Side-chain substitutions in a minibinder against a DUF3127 domain-containing protein

The binder covers a surface of β-strands and adjoining loops on a DUF3127 domain-containing protein from the Bacteroidota/Chlorobiota group, where aromatic and charged side chains lie close together. All structures and effects described here are computed, and none rests on a binding measurement.

The target sequence is MDELKVKGEVAQILEEQSGTGKNGEWRKQDFILETPGKYPKKICITQWGDKIDQFNVQEGEEVTVYVDLQSREYKGNWYTDVKAWKVERGDGDSQDNPDENVIDMSDMDHDVPF

The starting binder sequence is MSIEELADKLRAIYENLSPRQQRKYFHIFNMSMRIMVAAVNGDEDAPGITVAEAARMVRDFERRIRADQ

Computed backbone of the complex, before any changes:
Amino acid sequence: MDELKVKGEVAQILEEQSGTGKNGEWRKQDFILETPGKYPKKICITQWGDKIDQFNVQEGEEVTVYVDLQSREYKGNWYTDVKAWKVERGDGDSQDNPDENVIDMSDMDHDVPF
Amino acid sequence: MSIEELADKLRAIYENLSPRQQRKYFHIFNMSMRIMVAAVNGDEDAPGITVAEAARMVRDFERRIRADQ
């Protein structure tokens, strides 16, 4: 069985919704992933419940997101969820922050925040 | 009201917004619709929302719209 996954950079974290349902508290939060390449695409990906905290995605972070896709029809409209179930960070090759590029040369004061 | 009727109400509220408000609130509207539609379809792998929660979601959306007036 093939896994669906997409690699990209977290471009935006959207407002979380939450409430109390029949199975206790629920939380839902989307984030926007931008794919690499010549023609970048933006994908709105959903996180549910404790996965929001477990995945802990941050803007600017490069990740590979494993997703389940599901659409539901309601009165002529199709509503699609792209649901994250696993997130992997790149191979320690998360974006070069200026801090992580603080070599060098004659620059003793390396910080430069972003 | 049923969750179906509340979803219809939310959609009607959204469709009557100005173009600026539609752009501003589309994400909240779309996320709320996805939650309610999952409940209407009886999906077991979606959060089980109640009629009371659906009603709260609609009222919260209305409050955001009124506050943006």

The binder has 69 residues in three helices, with a loop between the second and third. Each variant is compared with the parent sequence, the best design at that point. Substituted positions belong to the binder, and the residues they contact belong to the target.

The first variant has serine in place of Asn30, leucine in place of Ala38 and glycine in place of Glu53. Asn30 grazes target Tyr79, Ala38 rests on Arg72, and Glu53 lies against Gly19 and Thr20, hydrogen-bonding to the latter's backbone. The predicted result is weaker binding, and the parent stays. No reliable pose emerges, so the cause is unresolved.

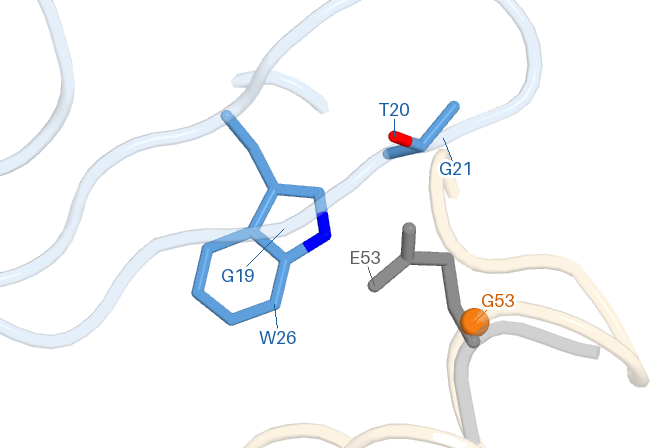
Glycine (orange) in place of Glu53 (gray), with target Gly19, Thr20, Gly21 and Trp26 (blue). The close-ups each come from a single predicted structure, whose polar contacts are dashed; a bond that most other predictions lack is treated as absent in the text.

Methionine in place of Arg11 is paired with glutamine in place of Asn41. Both original residues sit at the margin, near target Tyr74 and Glu73 respectively. The pair is predicted to help binding and is carried forward. Met11 packs on Tyr74, while Gln41 reaches Arg72 and bonds to the Glu73 backbone. A nonpolar partner for the ring and a longer amide may both contribute.

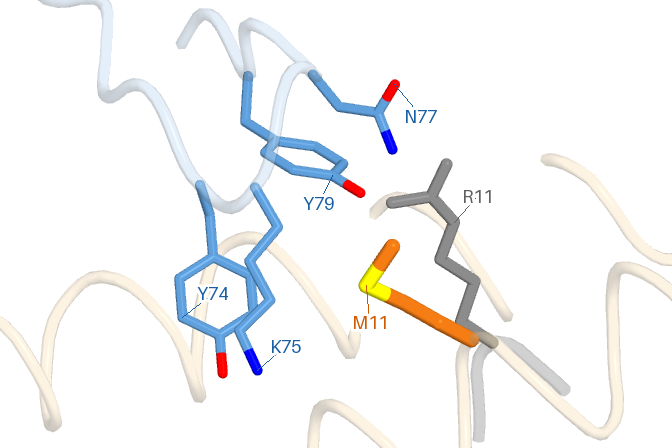
Methionine in place of Arg11, with target Tyr74, Lys75, Asn77 and Tyr79.

Tyrosine in place of Arg34 and leucine in place of Arg64 replace salt-bridging residues: Arg34 pairs with target Asp30 and Asp81, and Arg64 with Glu15. This variant is expected to hold about as well as the parent, which is retained. Leu64 makes no steady contact, but Tyr34 bonds to Gln70 and Arg72 and packs on Tyr79, possibly offsetting the lost charge pairs.

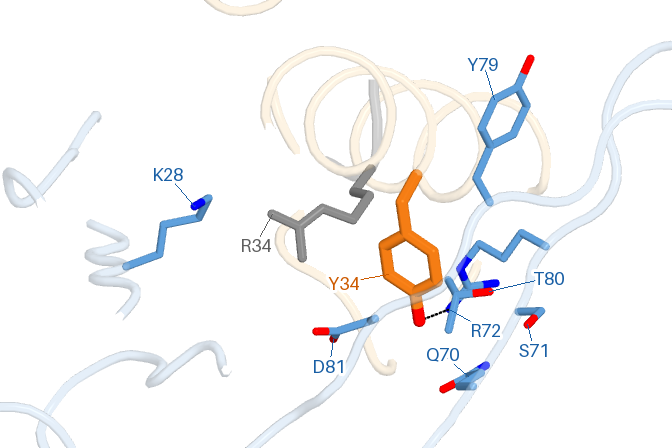
Tyrosine in place of Arg34, with target Gln70, Arg72, Tyr79 and Asp81.

Another variant has arginine in place of His27, phenylalanine in place of Val37 and tryptophan in place of Thr50. His27 touches target Leu14 and Asp30, Val37 sits among Arg72, Tyr74 and Tyr79, and Thr50 meets Lys22. The modelled grip loosens greatly, and the changes are dropped. No pose is trustworthy, although three enlarged side chains could plausibly crowd the interface.

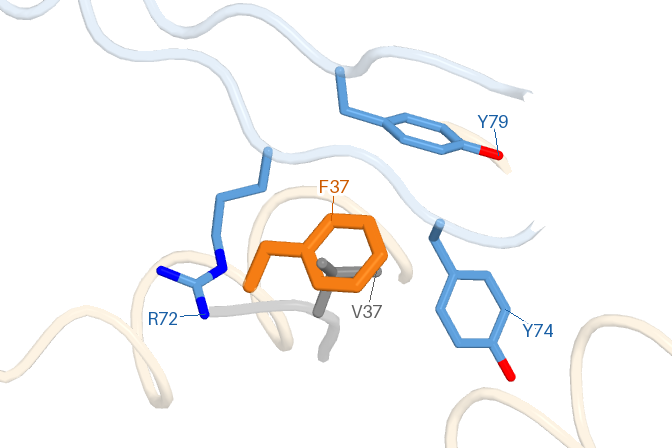
Phenylalanine in place of Val37, with target Arg72, Tyr74 and Tyr79.

Leucine in place of Ile28 accompanies arginine in place of Glu53 and glycine in place of Arg64. Ile28 brushes target Glu15 and Gln17, Glu53 bonds to Thr20, and Arg64 pairs with Glu15. Weaker binding is predicted, so the parent stands. The pose is uncertain, but charge reversal or a glycine within the third helix might be responsible.

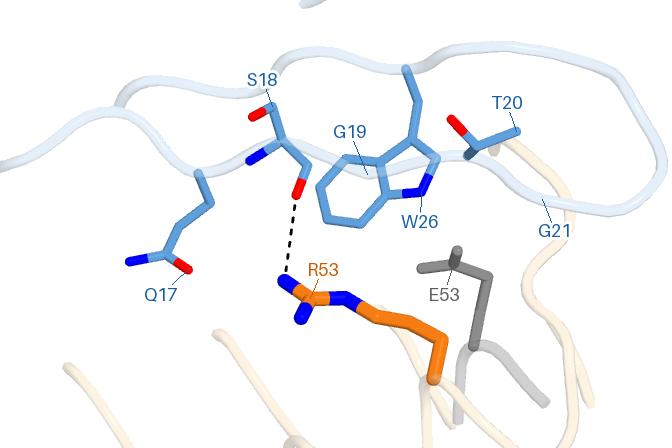
Arginine in place of Glu53, with target Gln17, Gly19, Thr20 and Trp26.

Glutamine in place of Met31 comes with methionine in place of Ala46. Met31 lies on target Gln17, Lys28 and Gln29, whereas Ala46 has no stable partner. The changes improve predicted binding and enter the parent sequence. Gln31 hydrogen-bonds to Asp30 and Met46 packs on Trp48, suggesting a better match to a polar and an aromatic patch respectively.

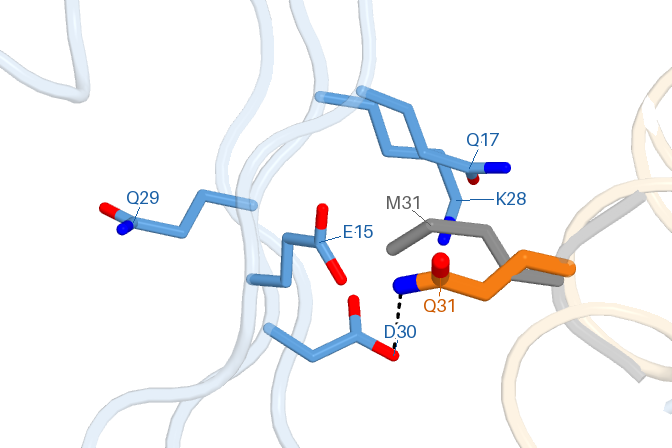
Glutamine in place of Met31, with target Gln17, Lys28, Gln29 and Asp30.

Asparagine in place of Ser32 and glutamate in place of Gly42 alter two positions lacking steady contacts in the parent. The variant is expected to stick better and becomes the parent sequence. Asn32 bonds to target Gln17, perhaps through its longer reach, and binder Met46 gains contact with Arg72. Glu42 finds no partner.

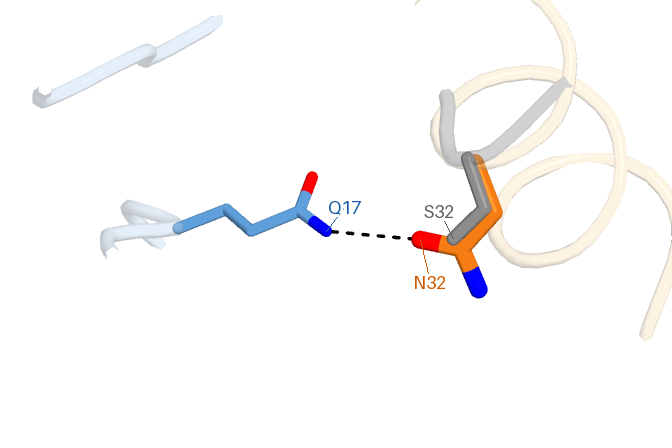
Asparagine in place of Ser32, with target Gln17.

Methionine in place of Gln31 is combined with glycine in place of Pro47. Gln31 now only skims the target, while Pro47 packs on Trp26 and Trp48. The computed grip loosens, and neither substitution is kept. Met31 regains packing and Gly47 makes a backbone bond to Asn23, but these may not compensate for losing the rigid proline ring against the tryptophans.

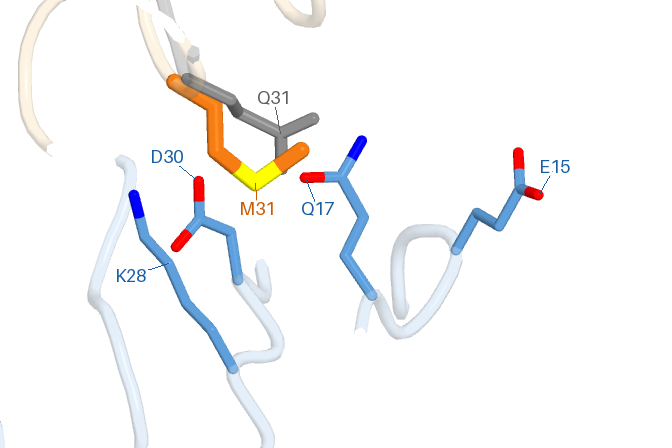
Methionine in place of Gln31, with target Gln17, Lys28 and Asp30.

One variant has asparagine in place of Gln31, histidine in place of Asn32, glutamate in place of Arg34 and tryptophan in place of Asp43. Gln31 makes little contact, Asn32 bonds to target Gln17, Arg34 bridges Asp30 and Asp81, and Asp43 engages Gln70 and Arg72. Much weaker binding is predicted, leaving the parent unchanged. Asn31 gains hydrogen bonds and Glu34 pairs with Lys28, but Glu34 also faces the like-charged Asp81, while His32 and Trp43 lose their predecessors' polar bonds. Poorer charge matching is a likely contributor.

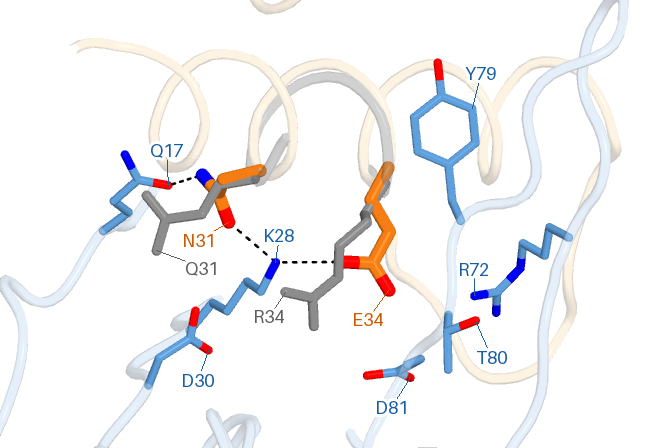
Glutamate in place of Arg34 and asparagine in place of Gln31, with target Gln17, Lys28, Asp30 and Asp81.

Alanine in place of Glu4 and glycine in place of Met33 shorten two residues beside target Tyr74. Glu4 also pairs with Lys75, and Met33 covers Tyr79. The pair is predicted to hinder binding severely and is discarded. The model cannot place this binder reliably; lost tyrosine packing and a less stable second helix are possible causes.

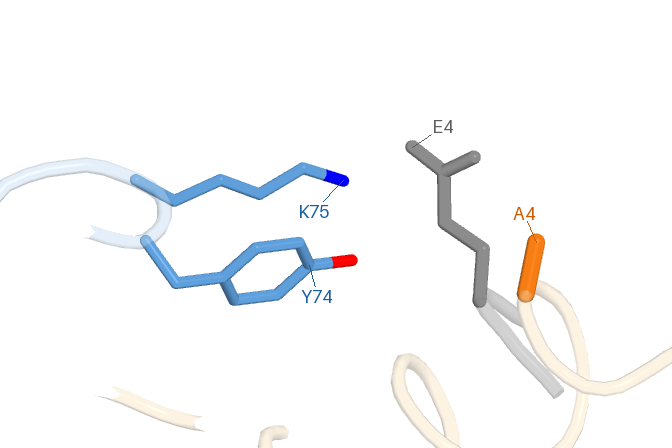
Alanine in place of Glu4, overlaid on the parent's pose, with target Tyr74 and Lys75.

Leucine in place of His27, glutamine in place of Asn30 and leucine in place of Ile35 all fall in the second helix. His27 touches target Leu14, Asn30 grazes Tyr79, and Ile35 meets Trp26, Lys28 and Trp48. The variant is expected to adhere better and is adopted. Leu27 reaches Cys44, Gln30 packs on Tyr79, and Leu35 keeps Trp26 and Lys28. Binder Met46 and Pro47 gain backbone bonds to the Lys22–Asn23 loop, suggesting a closer overall fit.

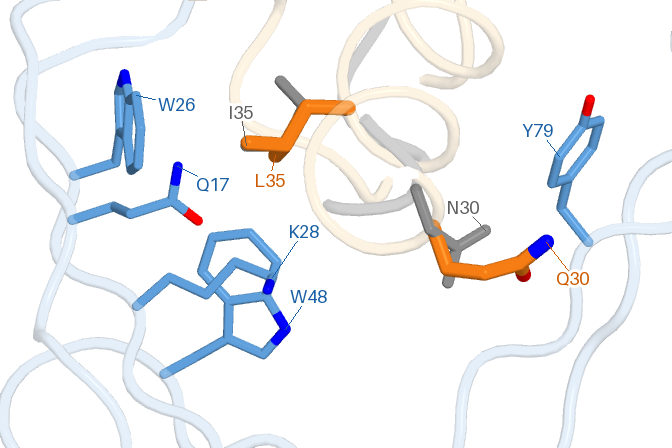
Leucine in place of Ile35 and glutamine in place of Asn30, with target Trp26, Lys28, Trp48 and Tyr79.

Valine in place of Ala7 and isoleucine in place of Phe29 join asparagine in place of Leu35 and serine in place of Pro47. Ala7 touches target Tyr74, Phe29 brushes Tyr79, and Leu35 and Pro47 share Trp26. The predicted hold loosens sharply, and the parent remains. Val7 still meets Tyr74, but Asn35 turns to Gln17 and Lys28, and Ser47 loses the tryptophans and the backbone bonds. Polar residues probably cover this aromatic patch poorly.

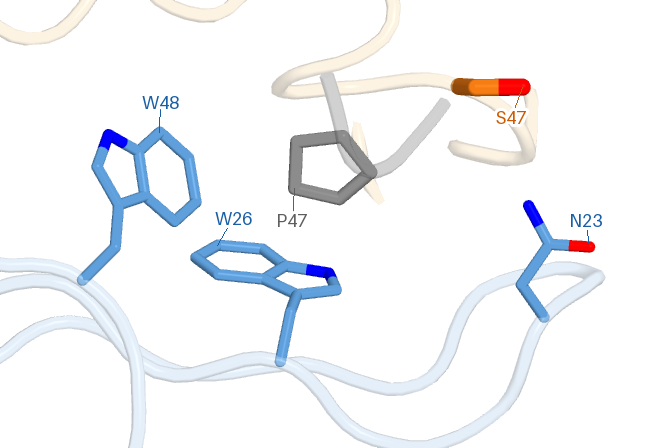
Serine in place of Pro47, with target Asn23, Trp26 and Trp48.

Glutamate in place of Lys9, leucine in place of Gln21, leucine in place of Ile28 and isoleucine in place of Met36 change residues without steady target contacts. Tighter binding is predicted, and all are carried forward. The new residues also stay clear of the target. Binder Val40 gains Tyr74 while Glu4 loses its Lys75 salt bridge, which does little to explain the improvement.

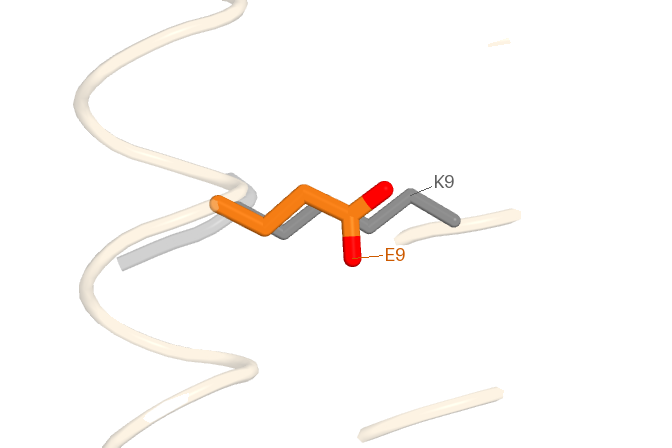
Glutamate in place of Lys9, with no target residue close enough to be drawn.

Tyrosine in place of Arg34 returns, with aspartate in place of Pro47 and histidine in place of Gly48. Arg34 bridges the target aspartates, Pro47 covers the tryptophans, and both loop residues bond to the Lys22 backbone. The set greatly hinders predicted binding and is not kept. Tyr34 packs much as before, but Asp47 contacts only Asn23, and His48 scarcely reaches Lys22. Since Tyr34 was tolerated earlier, the loop changes are the likelier cause.

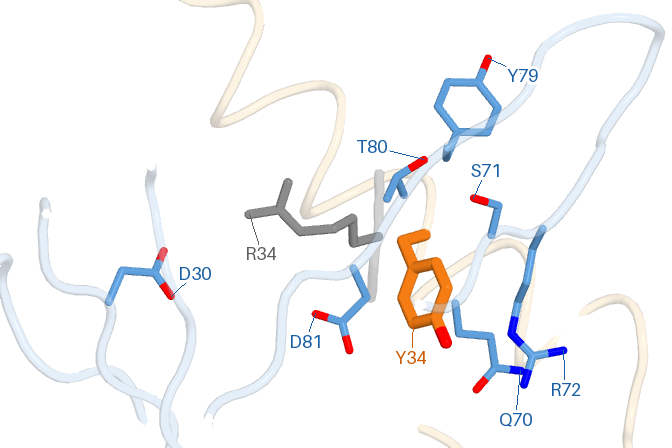
Tyrosine in place of Arg34, with target Asp30, Gln70, Tyr79 and Asp81.

Alanine in place of Val37 and valine in place of Ile49 trim residues that pack on target Tyr74 and Tyr79, and on Trp26, respectively. The variant is expected to stick far less well than the parent, which stays. Val49 retains Trp26, but Ala37 loses Tyr79, so the smaller side chains may leave gaps.

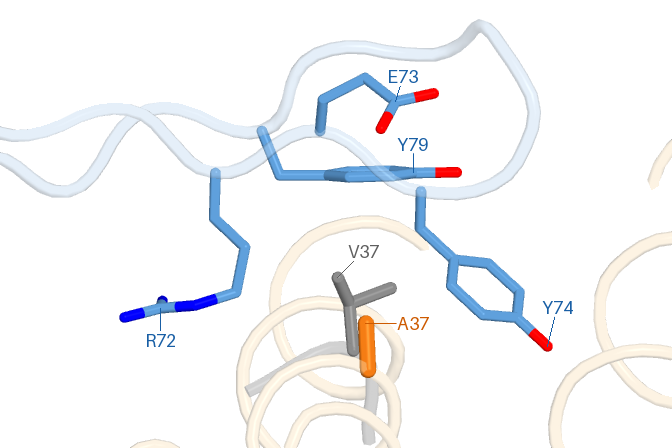
Alanine in place of Val37, with target Arg72, Tyr74 and Tyr79.

Aspartate in place of Glu4 accompanies phenylalanine in place of Leu35. Glu4 now only grazes target Tyr74, while Leu35 contacts Trp26, Lys28 and Trp48. The computed grip slackens greatly, and the pair is set aside. Asp4 bonds to Tyr74 through its backbone and Phe35 keeps leucine's partners, but binder Met46 and Pro47 lose their backbone bonds. The larger ring may displace the loop.

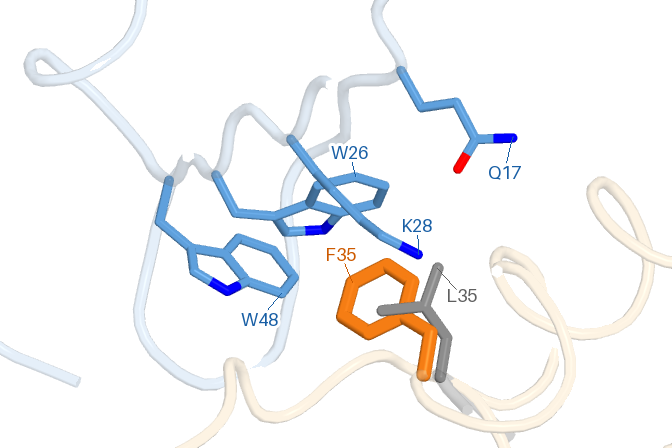
Phenylalanine in place of Leu35, with target Trp26, Lys28 and Trp48.

Valine in place of Glu4, isoleucine in place of Leu35 and glutamine in place of Glu53 alter residues beside target Tyr74, the tryptophans and Thr20, respectively. The prediction is much weaker binding, so the parent is retained. Val4 and Gln53 preserve the previous contacts, but Ile35 misses Trp48 and the same loop bonds disappear. Side-chain shape at position 35 may therefore matter as well as size.

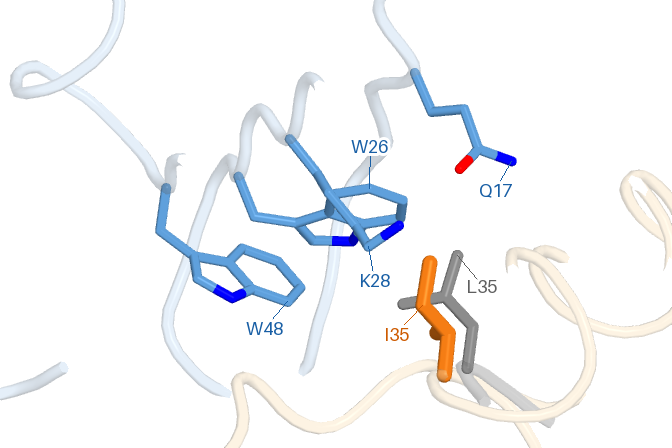
Isoleucine in place of Leu35, with target Trp26, Lys28 and Trp48.

Histidine in place of Leu27, isoleucine in place of Leu28 and asparagine in place of Gln30 restore starting residues. Leu27 contacts target Leu14 and Cys44, Leu28 has no partner, and Gln30 lies on Tyr79. The reversions are predicted to hinder binding and are dropped. His27 loses Cys44, Asn30 hardly reaches Tyr79, and loop bonds are lost even with Leu35 present, implying that loop seating depends on several positions.

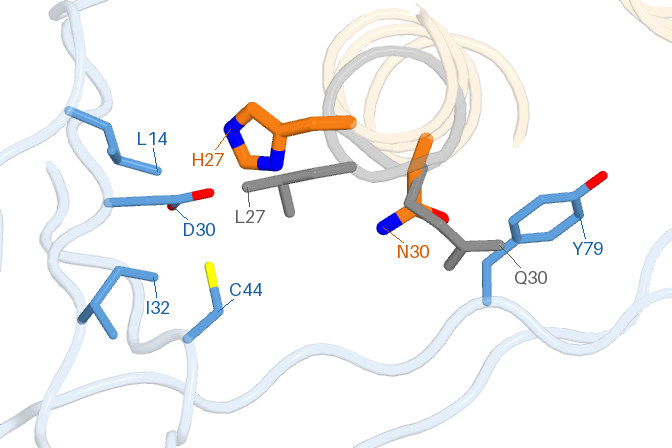
Histidine in place of Leu27 and asparagine in place of Gln30, with target Leu14, Cys44 and Tyr79.

Alanine in place of Leu27 and lysine in place of Arg34 are combined with phenylalanine in place of Leu35 and tyrosine in place of Glu53. The parent residues engage target Leu14 and Cys44, the aspartates, the tryptophans and Thr20, respectively. This binder is expected to hold far less well and is not adopted. Ala27 loses contact, Lys34 bridges only Asp81, Tyr53 shifts to Gln17 and Trp26, and loop bonds again vanish alongside Phe35. These losses probably add up.

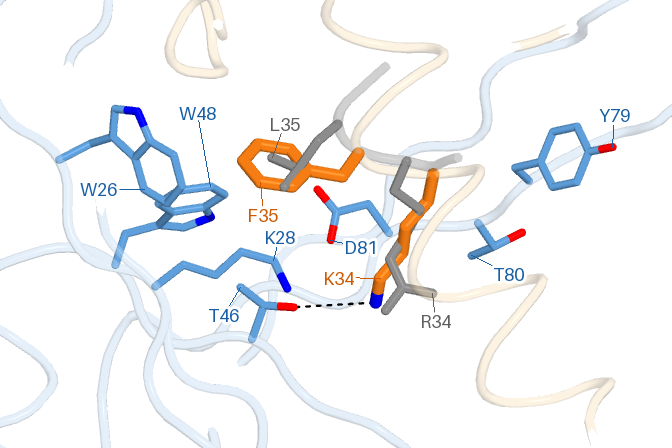
Lysine in place of Arg34 and phenylalanine in place of Leu35, with target Trp26, Lys28, Trp48 and Asp81.

The best design is the parent established by the substitutions at positions 9, 21, 28 and 36. It has a confidently modelled interface and far better predicted binding than the starting binder.

Its sequence is MSIEELADELMAIYENLSPRLQRKYFLLFQQNMRLIVAAVQEDEDMPGITVAEAARMVRDFERRIRADQ

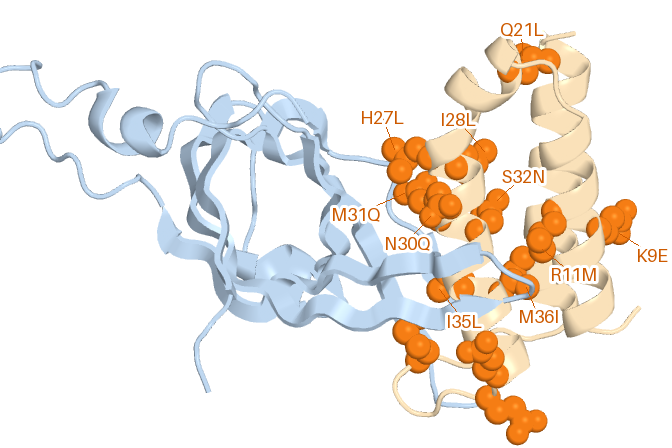
The final complex, with the target pale blue, the binder pale orange and side chains that differ from the start as orange spheres.

Because substitutions came in groups, individual preferences remain inferences. The predictions favor nonpolar cover for two aromatic patches: binder Met11, Met33, Val37 and Val40, aided by Gln30, over target Tyr74 and Tyr79, and binder Leu35, Met46, Pro47 and Ile49 over target Trp26 and Trp48. They also favor leucine at 27 against target Leu14 and Cys44, and a Pro47–Gly48 segment that bonds to the backbone of the target's Lys22–Asn23 loop.

Around these patches, the favored design matches charge and hydrogen bonding, with binder Arg34 facing target Asp30 and Asp81, Asp43 facing Gln70 and Arg72, Asp8 facing Lys75, Gln41 facing the Glu73 backbone and Glu53 facing the Thr20 backbone. Tyrosine may be tolerated at 34. The predictions disfavor variants with an acid at 34, a larger, β-branched or polar residue at 35, a resized side chain at 37, glycine introduced into a helix, or any of the tested replacements for Pro47.